# Mutations in a nanobody designed against a Planktotalea frisia response regulator

Target, a response regulator transcription factor from Planktotalea frisia (possibly a single domain): MSELVGPLQTAKTDQDVFAFAKPELSARETEVLSLLATGMQTGRIAEKTGLAEITVSKHFRTARQKLRAATREQALIIAMQHGLLKF

Starting nanobody (VHH): EVQLVESGGGVVQPGGSLRLSCAASGSVGSIQLMAWYRQAPGKQRELVALITKKGTTESADSVKGRFTISRVNAKDTVYLQMNSLRPEDTALYYCYMLSIRGNILNMYWGQGTLVTVSS

The predicted pose of the binder on its target:
């Protein structure tokens, strides 16, 4: 059952809106987004976290998906609005 | 159009002090975070200190106890008080501000102010 029912472009993918909890970021997703917010480049974030750059990029992608953000910048705005970032 | 203007750089002897300041021209919107970065010749740009909208601060381990970041409430101005300066603190220091205006995120960078610590 695929319906474009949300007035805000939210498509119902699987029909159970009441099971849809507020997204929570993993510790790594929170960490890399928080560092991005400070202006740090991905390579420096990878060095600081001890992760490969591709792994940092994967965390950005999964965080963006959880926040339903089209871009990293939108993900930052949403995360900050909900108090999800740690400094 | 917003521009960040840094000042306070210069030449100082080891053990000396400098105070950097950074002010935004124009309306920056809702500032979420301000920071100072530095880049020494041949090195990657590194975060020196940050201050959040709520006033929480963090500093790089290499400058803890020597550098203090602060802001003036109600102004779009951030300061870096640098004490006990060392030759390894020699770098171009950049101001950074993260702001939100409407649904638009803005990441502003200054052009940098040079700090030279030499004996």
């Amino acid at each position: 059952m695929s319906e474009l029912v949300g007035p805000l472009q939210t498509a119902k993918t699987d029909q159970d809106v009441f099971a849809f909890a507020k997204p929570e970021l993993s510790a790594r997703e929170t960490e890399v987004l928080s560092l991005l917010a400070t202006g740090m480049q991905t390579g420096r974030i990878a060095e600081k976290t001890g992760l490969a750059e591709i792994t940092v990029s994967k965390h950005f992608r999964t965080a963006r998906q959880k926040l339903r953000a089209a871009t990293r910048e939108q993900a930052l705005i949403i995360a900050m609005q909900h108090g999800l970032l740690k400094f | 159009e917003v521009q960040l203007v840094e000042s306070g750089g210069g030449v100082v002897q080891p053990g000396g002090s400098l105070r950097l300041s950074c002010a935004a021209s124009g309306s920056v919107g809702s500032i979420q975070l301000m920071a100072w970065y530095r880049q020494a010749p041949g090195k990657q740009r590194e975060l020196v200190a940050l201050i959040t909208k709520k006033g929480t601060t963090e500093s790089a381990d290499s400058v803890k106890g020597r550098f203090t970041i602060s802001r003036v409430n109600a102004k779009d101005t951030v300061y870096l008080q640098m004490n006990s300066l060392r030759p390894e603190d020699t770098a171009l220091y950049y101001c950074y501000m993260l702001s939100i205006r409407g649904n638009i995120l803005n990441m502003y960078w200054g052009q940098g102010t040079l700090v030279t610590v030499s004996s």

The site comprises target residues Ala37 to Met40, where a helix runs into a loop, a largely hydrophobic helical face bearing Glu73, Leu76, Ile77 and Met80, and the loop residue Phe87. The nanobody meets it with framework residues and all three complementarity-determining regions (CDRs). All structures and binding effects described here are computed, and none is an experimental measurement.

Numbering is sequential along each chain and follows no antibody scheme. Mutations are always in the binder, and each variant is compared with the baseline, the best design so far.

(1) T56L alters CDR2 Thr56, which has no steady target contact, and L105M alters CDR3 Leu105, which rests against target Glu73, Leu76 and Ile77. The variant is strongly disfavored by the calculation. No reliable binding pose emerges. Flexible methionine may fit the helix less well than leucine, but T56L could also be responsible.

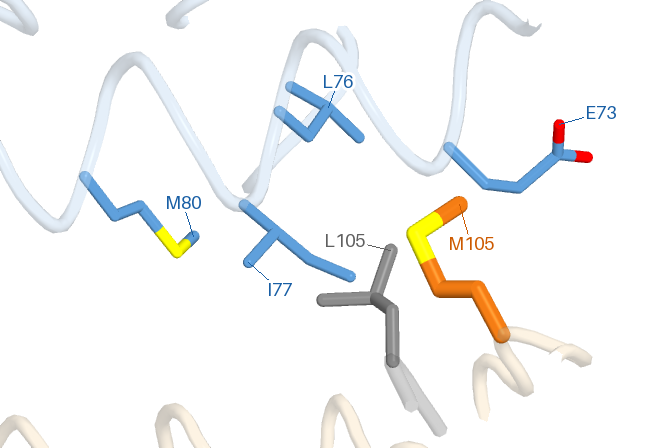
L105M with target Glu73, Leu76, Ile77 and Met80, showing the old side chain in gray, the new in orange and the target residues in blue. Each close-up shows one of several predicted models, with close polar atoms joined by dashes; a bond that most other predictions lack is treated as absent in the text.

(2) L98E and I100M change CDR3, where Leu98 contacts target Ala37 and Met80, and Ile100 contacts target Ile77. Predicted affinity decreases sharply. The binder cannot be placed with confidence, plausibly because burying a carboxylate between nonpolar side chains is costly.

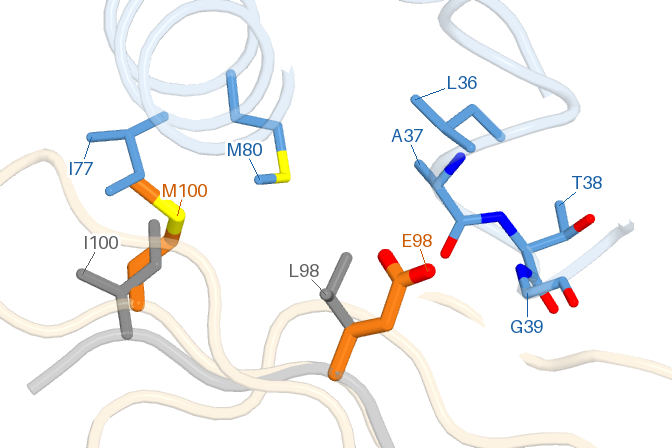
L98E and I100M, overlaid on the baseline pose, with target Leu36 to Gly39, Ile77 and Met80.

(3) L98R replaces the leucine against target Ala37 and Met80, and L105T the one against target Glu73, Leu76 and Ile77. The pair is predicted to be highly deleterious. No dependable complex results, probably because charged and polar groups substitute poorly for two hydrophobic contacts.

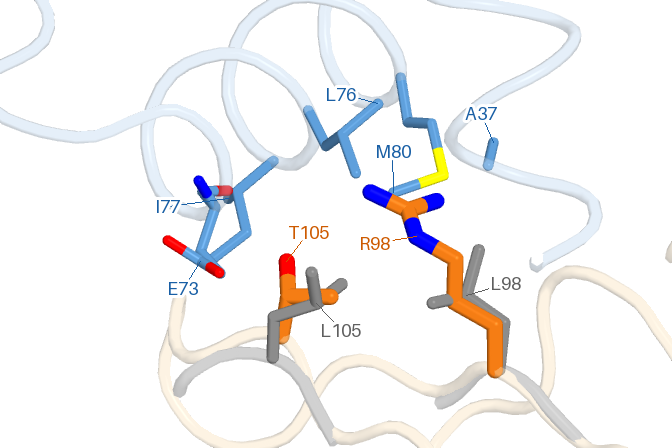
L98R and L105T, overlaid on the baseline pose, with target Ala37, Glu73, Leu76, Ile77 and Met80.

(4) T56L, at the noncontacting threonine, is paired with E58M in CDR2, where Glu58 lies against target Phe87. The predicted effect is strongly negative. The pose is uncertain, and the contacts offer no clear explanation. T56L is shared with variant 1 but is isolated in neither.

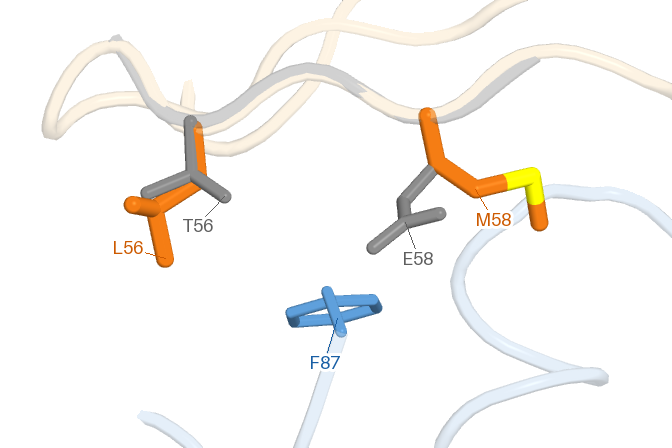
E58M and T56L, overlaid on the baseline pose, with target Phe87.

(5) L33M changes CDR1 Leu33, which touches target Thr38 and Phe87, and T52R changes CDR2 Thr52, another neighbor of Phe87. The mutations are expected to hurt. Arg52 keeps the Phe87 contact, but the pose shifts and Met33 only grazes target Ala37. Binder Tyr37 loses its hydrogen bond to the target Met40 backbone, and binder Leu50 leaves Thr38, suggesting a looser fit.

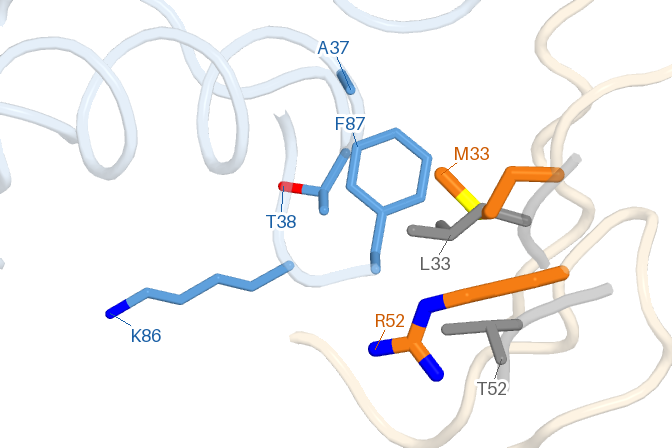
L33M and T52R with target Ala37, Thr38, Lys86 and Phe87.

(6) N103M and N106G replace two CDR3 asparagines, of which Asn103 brushes target Ile77 and Asn106 has no steady partner. Predicted affinity increases, and the variant becomes the baseline. Met103 lightly touches target Ile77 and Gln81, while Gly106 makes no lasting contact. Binder Tyr37 and Ile100 gain packing against target Gly39 and Met80, respectively. A nonpolar residue near Ile77, a more pliable backbone, or both may help the loop settle.

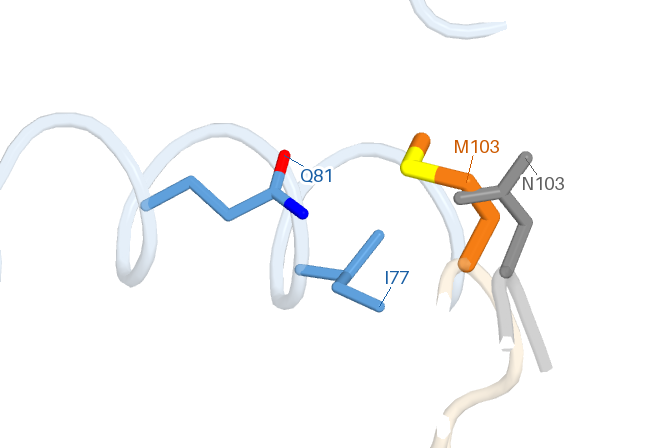
N103M with target Ile77 and Gln81.

(7) Y96S replaces CDR3 Tyr96, which covers target Ala37 to Gly39 and hydrogen-bonds to the Ala37 backbone. I100F replaces the isoleucine on target Ile77 and Met80. The calculation strongly disfavors the pair. The binder adopts another pose, with Ser96 disengaged and Phe100 against target Glu73. Serine is probably too short to reproduce tyrosine's packing or hydrogen bond.

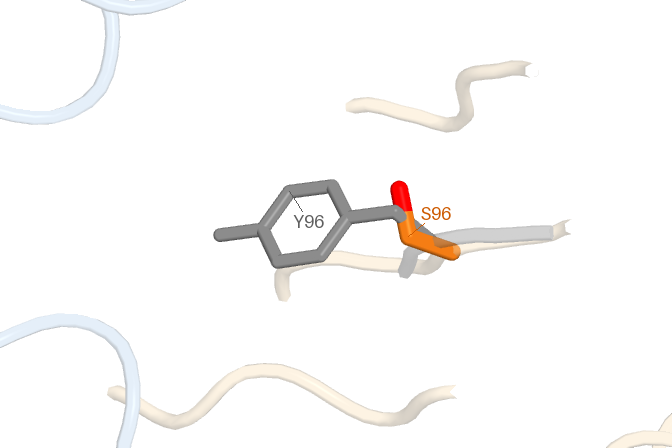
Y96S, with the baseline binder overlaid on the variant's pose.

(8) L98M changes the leucine on target Ala37 and Met80, and G102E changes a CDR3 glycine that skims target Ile77 and Gln81. The pair is predicted to be about neutral and is not kept. Met98 retains both partners, as suits a similarly sized nonpolar residue, and Glu102 has no steady contact. Gains elsewhere, including a hydrogen bond from binder Gln44 to target Arg44, may offset losses such as that from binder Tyr37 to the target Met40 backbone.

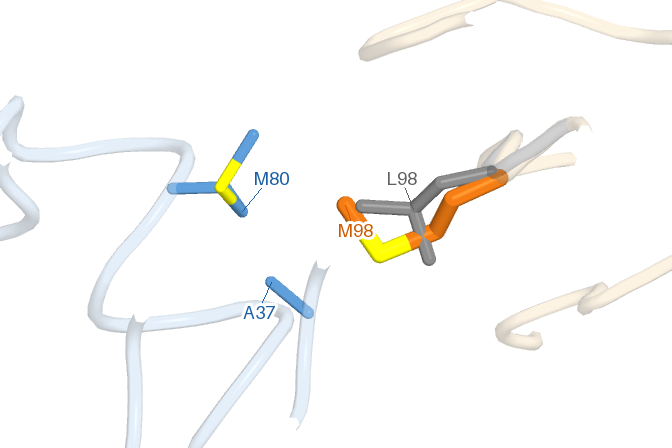
L98M with target Ala37 and Met80, the baseline binder overlaid on the variant's pose.

(9) L33Q and L98P remove leucines that contact target Thr38 and Phe87, and target Ala37 and Met80, respectively. Predicted affinity decreases steeply. No credible pose is found. Glutamine brings a polar amide to a largely nonpolar contact, and proline may distort the base of CDR3.

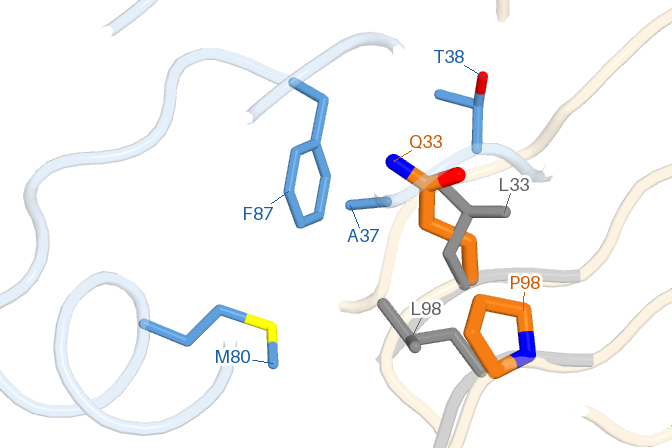
L33Q and L98P, overlaid on the baseline pose, with target Ala37, Thr38, Met80 and Phe87.

(10) L33I alters the leucine on target Thr38 and Phe87, and G102R the glycine near target Ile77 and Gln81. The predicted effect is positive, and both are carried forward. Ile33 keeps Phe87 and trades Thr38 for target Ala37, while Arg102 has no steady partner. The packing gained by binder Tyr37 and Ile100 in variant 6 lapses. Isoleucine's branching may fit better, though arginine could contribute through charge or loop shape.

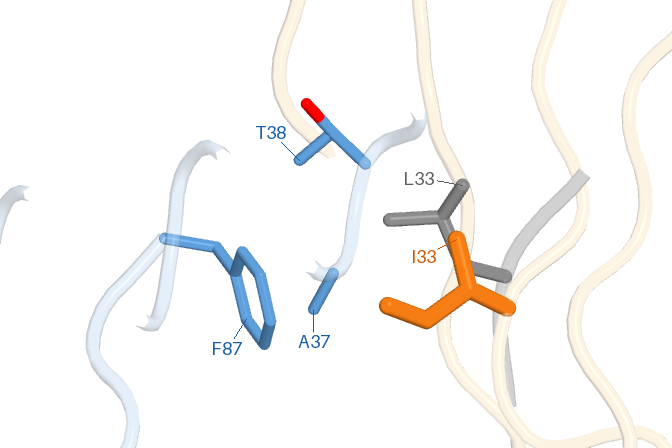
L33I with target Ala37, Thr38 and Phe87.

(11) E58Y and I100W place aromatic rings where Glu58 meets target Phe87 and Ile100 meets target Ile77. The combination is expected to hurt considerably. Trp100 stays on Ile77, but Tyr58 only brushes target Met80, Gly83 and Leu85, and binder Tyr96 loses its packing against target Ala37. The pose shifts, perhaps to accommodate the added bulk.

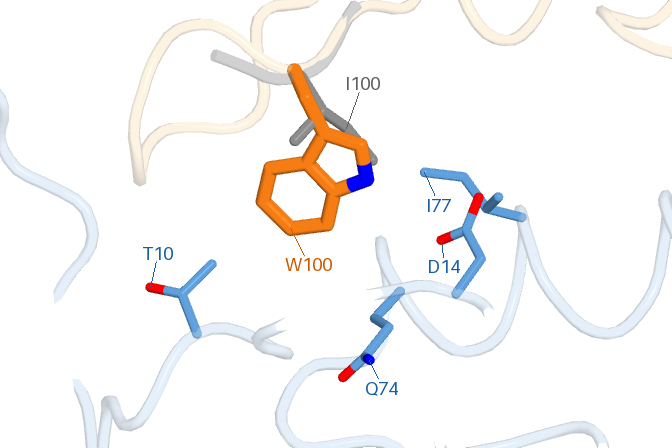
I100W with target Thr10, Asp14, Gln74 and Ile77, the baseline binder overlaid on the variant's pose.

(12) I33L reverts the isoleucine on target Ala37 and Phe87, and L105G removes the side chain on target Glu73, Leu76 and Ile77. The variant is predicted to be deleterious. Leu33 returns to target Thr38 and Phe87, Gly105 scarcely reaches Ile77, and binder Met103 loses its packing there. Reduced coverage of the helix is a likely cause, although the reversion may contribute.

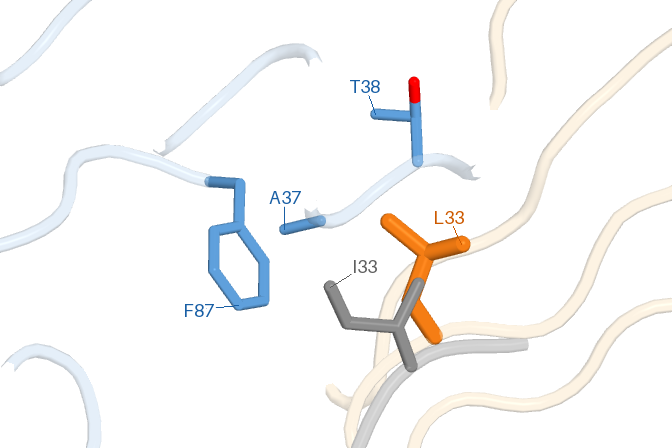
I33L with target Ala37, Thr38 and Phe87.

(13) L98W changes the leucine against target Ala37 and Met80, and M103L the methionine against target Ile77. The predicted effect is large and negative. The model gives no trustworthy placement, possibly because tryptophan overfills a space that accepts leucine or methionine.

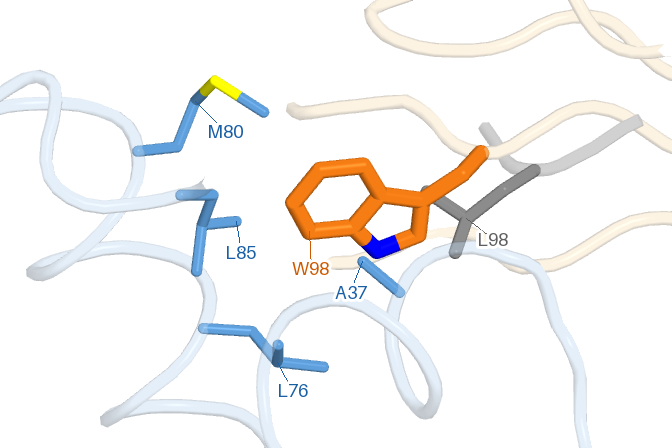
L98W with target Ala37, Leu76, Met80 and Leu85.

(14) T52N replaces the threonine beside target Phe87, and Y96H the tyrosine that covers target Ala37 to Gly39 and bonds to their backbone. Predicted affinity decreases greatly. The binding mode is unresolved. Histidine, although aromatic, probably lacks the reach of the tyrosine hydroxyl.

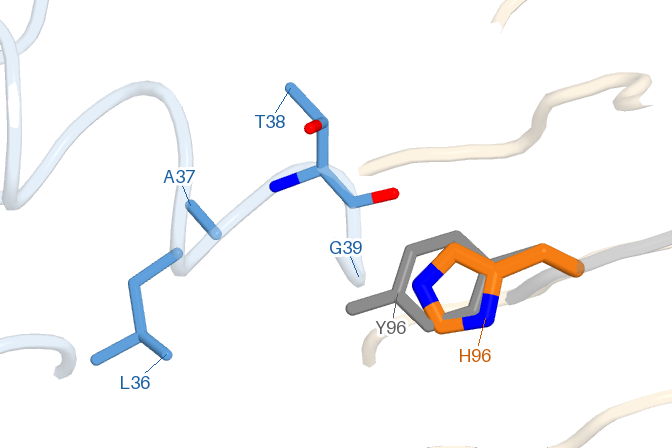
Y96H, overlaid on the baseline pose, with target Leu36, Ala37, Thr38 and Gly39.

(15) T52V alters the same contact with target Phe87, and L105Y alters the leucine on target Glu73, Leu76 and Ile77. This variant is heavily disfavored by the calculation. No pose is well supported. Valine nearly matches threonine in shape, so crowding by Tyr105 is plausible, but loss of the Thr52 hydroxyl may also matter.

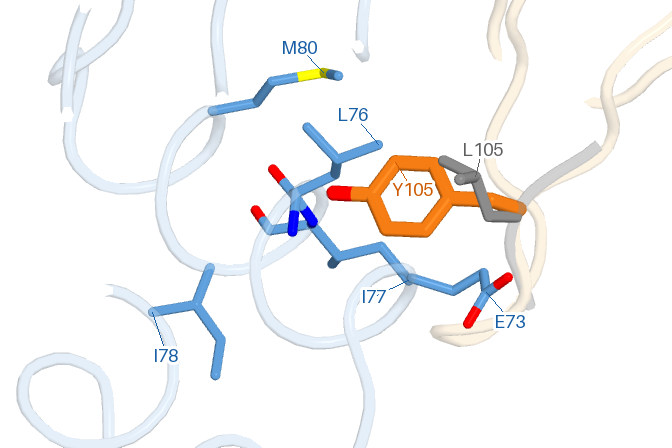
L105Y, overlaid on the baseline pose, with target Glu73, Leu76, Ile77, Ile78 and Met80.

(16) Y96L and L105Q change the tyrosine on target Ala37 to Gly39 and the leucine on target Glu73, Leu76 and Ile77. Together they are predicted to be severely deleterious. The binder sits differently, and neither new residue holds a contact. Leucine's side chain cannot hydrogen-bond and glutamine is polar, so both patches probably lose a suitable partner.

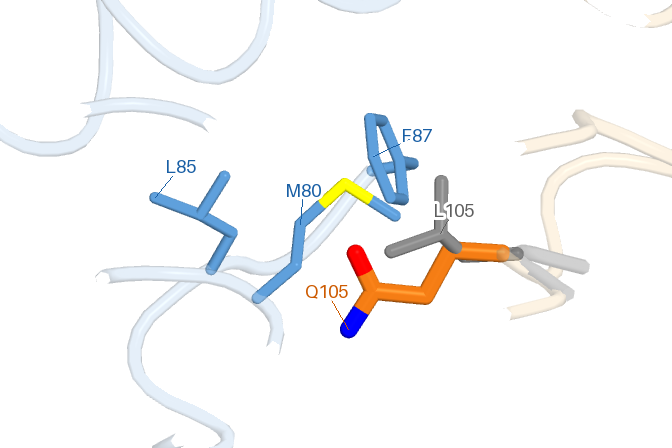
L105Q with target Met80, Leu85 and Phe87, the baseline binder overlaid on the variant's pose.

(17) K54Q and E58K redistribute charge in CDR2, where Lys54 has no steady partner and Glu58 lies on target Phe87. The pair is predicted to be beneficial and joins the baseline. Gln54 remains free and Lys58 only grazes Phe87, so contacts do not explain the gain. Removing a negative charge near the target's C-terminal carboxylate is one possible reason.

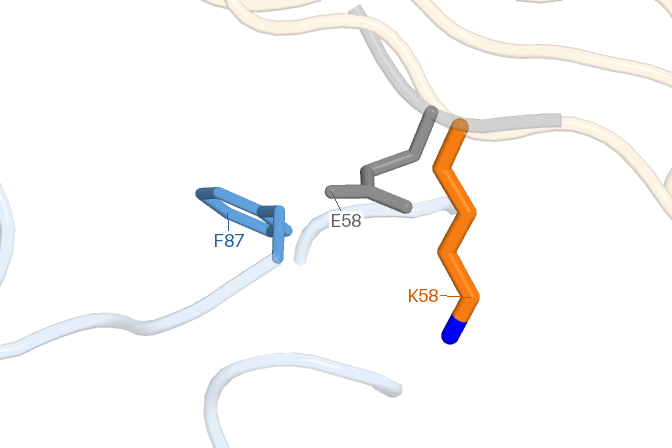
E58K with target Phe87.

(18) L50E replaces CDR2 Leu50, which contacts target Thr38, and I104Y replaces CDR3 Ile104, which lightly touches target Ile77. The mutations are expected to hurt substantially. Both new residues keep those contacts, but binder Tyr96 loses a hydrogen bond to the target Gly39 backbone, and binder Ile100 and Met103 lose their packing against Ile77. A partly buried charge at position 50 may unsettle the wider interface.

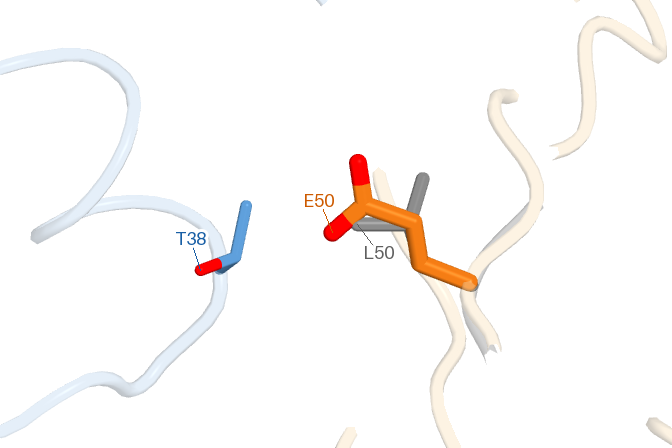
L50E with target Thr38, the baseline binder overlaid on the variant's pose.

(19) T52L changes the threonine on target Phe87, and Y96L the tyrosine that spans target Ala37 to Gly39 and bonds to the backbone at both ends. The calculation strongly disfavors the variant. In a different pose, Leu52 meets target Gln81 and Leu96 meets target Met80. As in variant 16, hydrophobicity at position 96 seems insufficient to hold the original orientation.

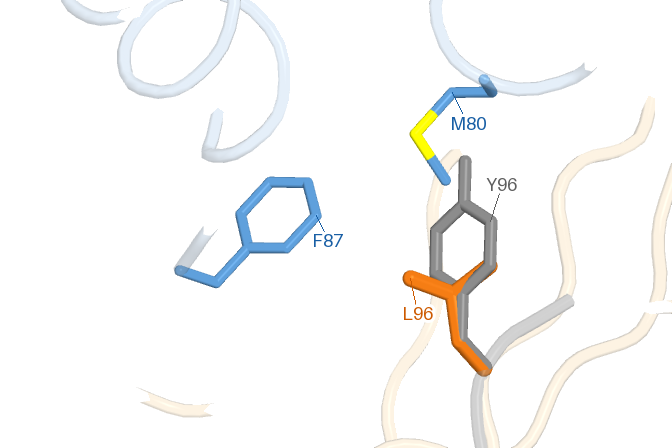
Y96L with target Met80 and Phe87, the baseline binder overlaid on the variant's pose.

The best design overall is variant 17, which carries L33I, K54Q, E58K, G102R, N103M and N106G. The calculation strongly favors it over the starting nanobody and models its interface with confidence.

Final sequence: EVQLVESGGGVVQPGGSLRLSCAASGSVGSIQIMAWYRQAPGKQRELVALITKQGTTKSADSVKGRFTISRVNAKDTVYLQMNSLRPEDTALYYCYMLSIRRMILGMYWGQGTLVTVSS

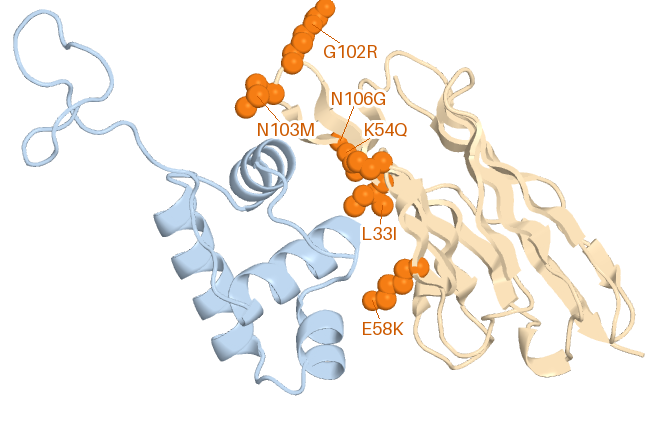
The final complex, with the target in pale blue, the binder in pale orange and side chains that differ from the start as orange spheres.

Against this target, the predictions favor a binder that hydrogen-bonds to the backbone of target Ala37 to Gly39 and covers the neighboring surface with medium-sized nonpolar side chains. Binder Tyr96 bonds to target Ala37 and Gly39, and binder Tyr37 to target Thr38. Binder Leu50 and Trp109 pack against the same segment, and binder Gln44 bonds to target Arg44.

Binder position 98, between target Ala37 and Met80, suits leucine or methionine. Binder Ile100, Met103 and Leu105 cover the helix around target Ile77, while the compact binder residues Ile33 and Thr52 meet target Phe87. The favored variants leave Tyr96, Leu98, Ile100 and Leu105 intact and mostly adjust the binder's periphery.

The predictions argue against replacing binder Tyr96, Leu105 or Thr52, and against charge, proline or tryptophan at position 98, glutamate at 50 and aromatic bulk at 100. Because every variant carries two mutations, these preferences for individual positions remain inferences.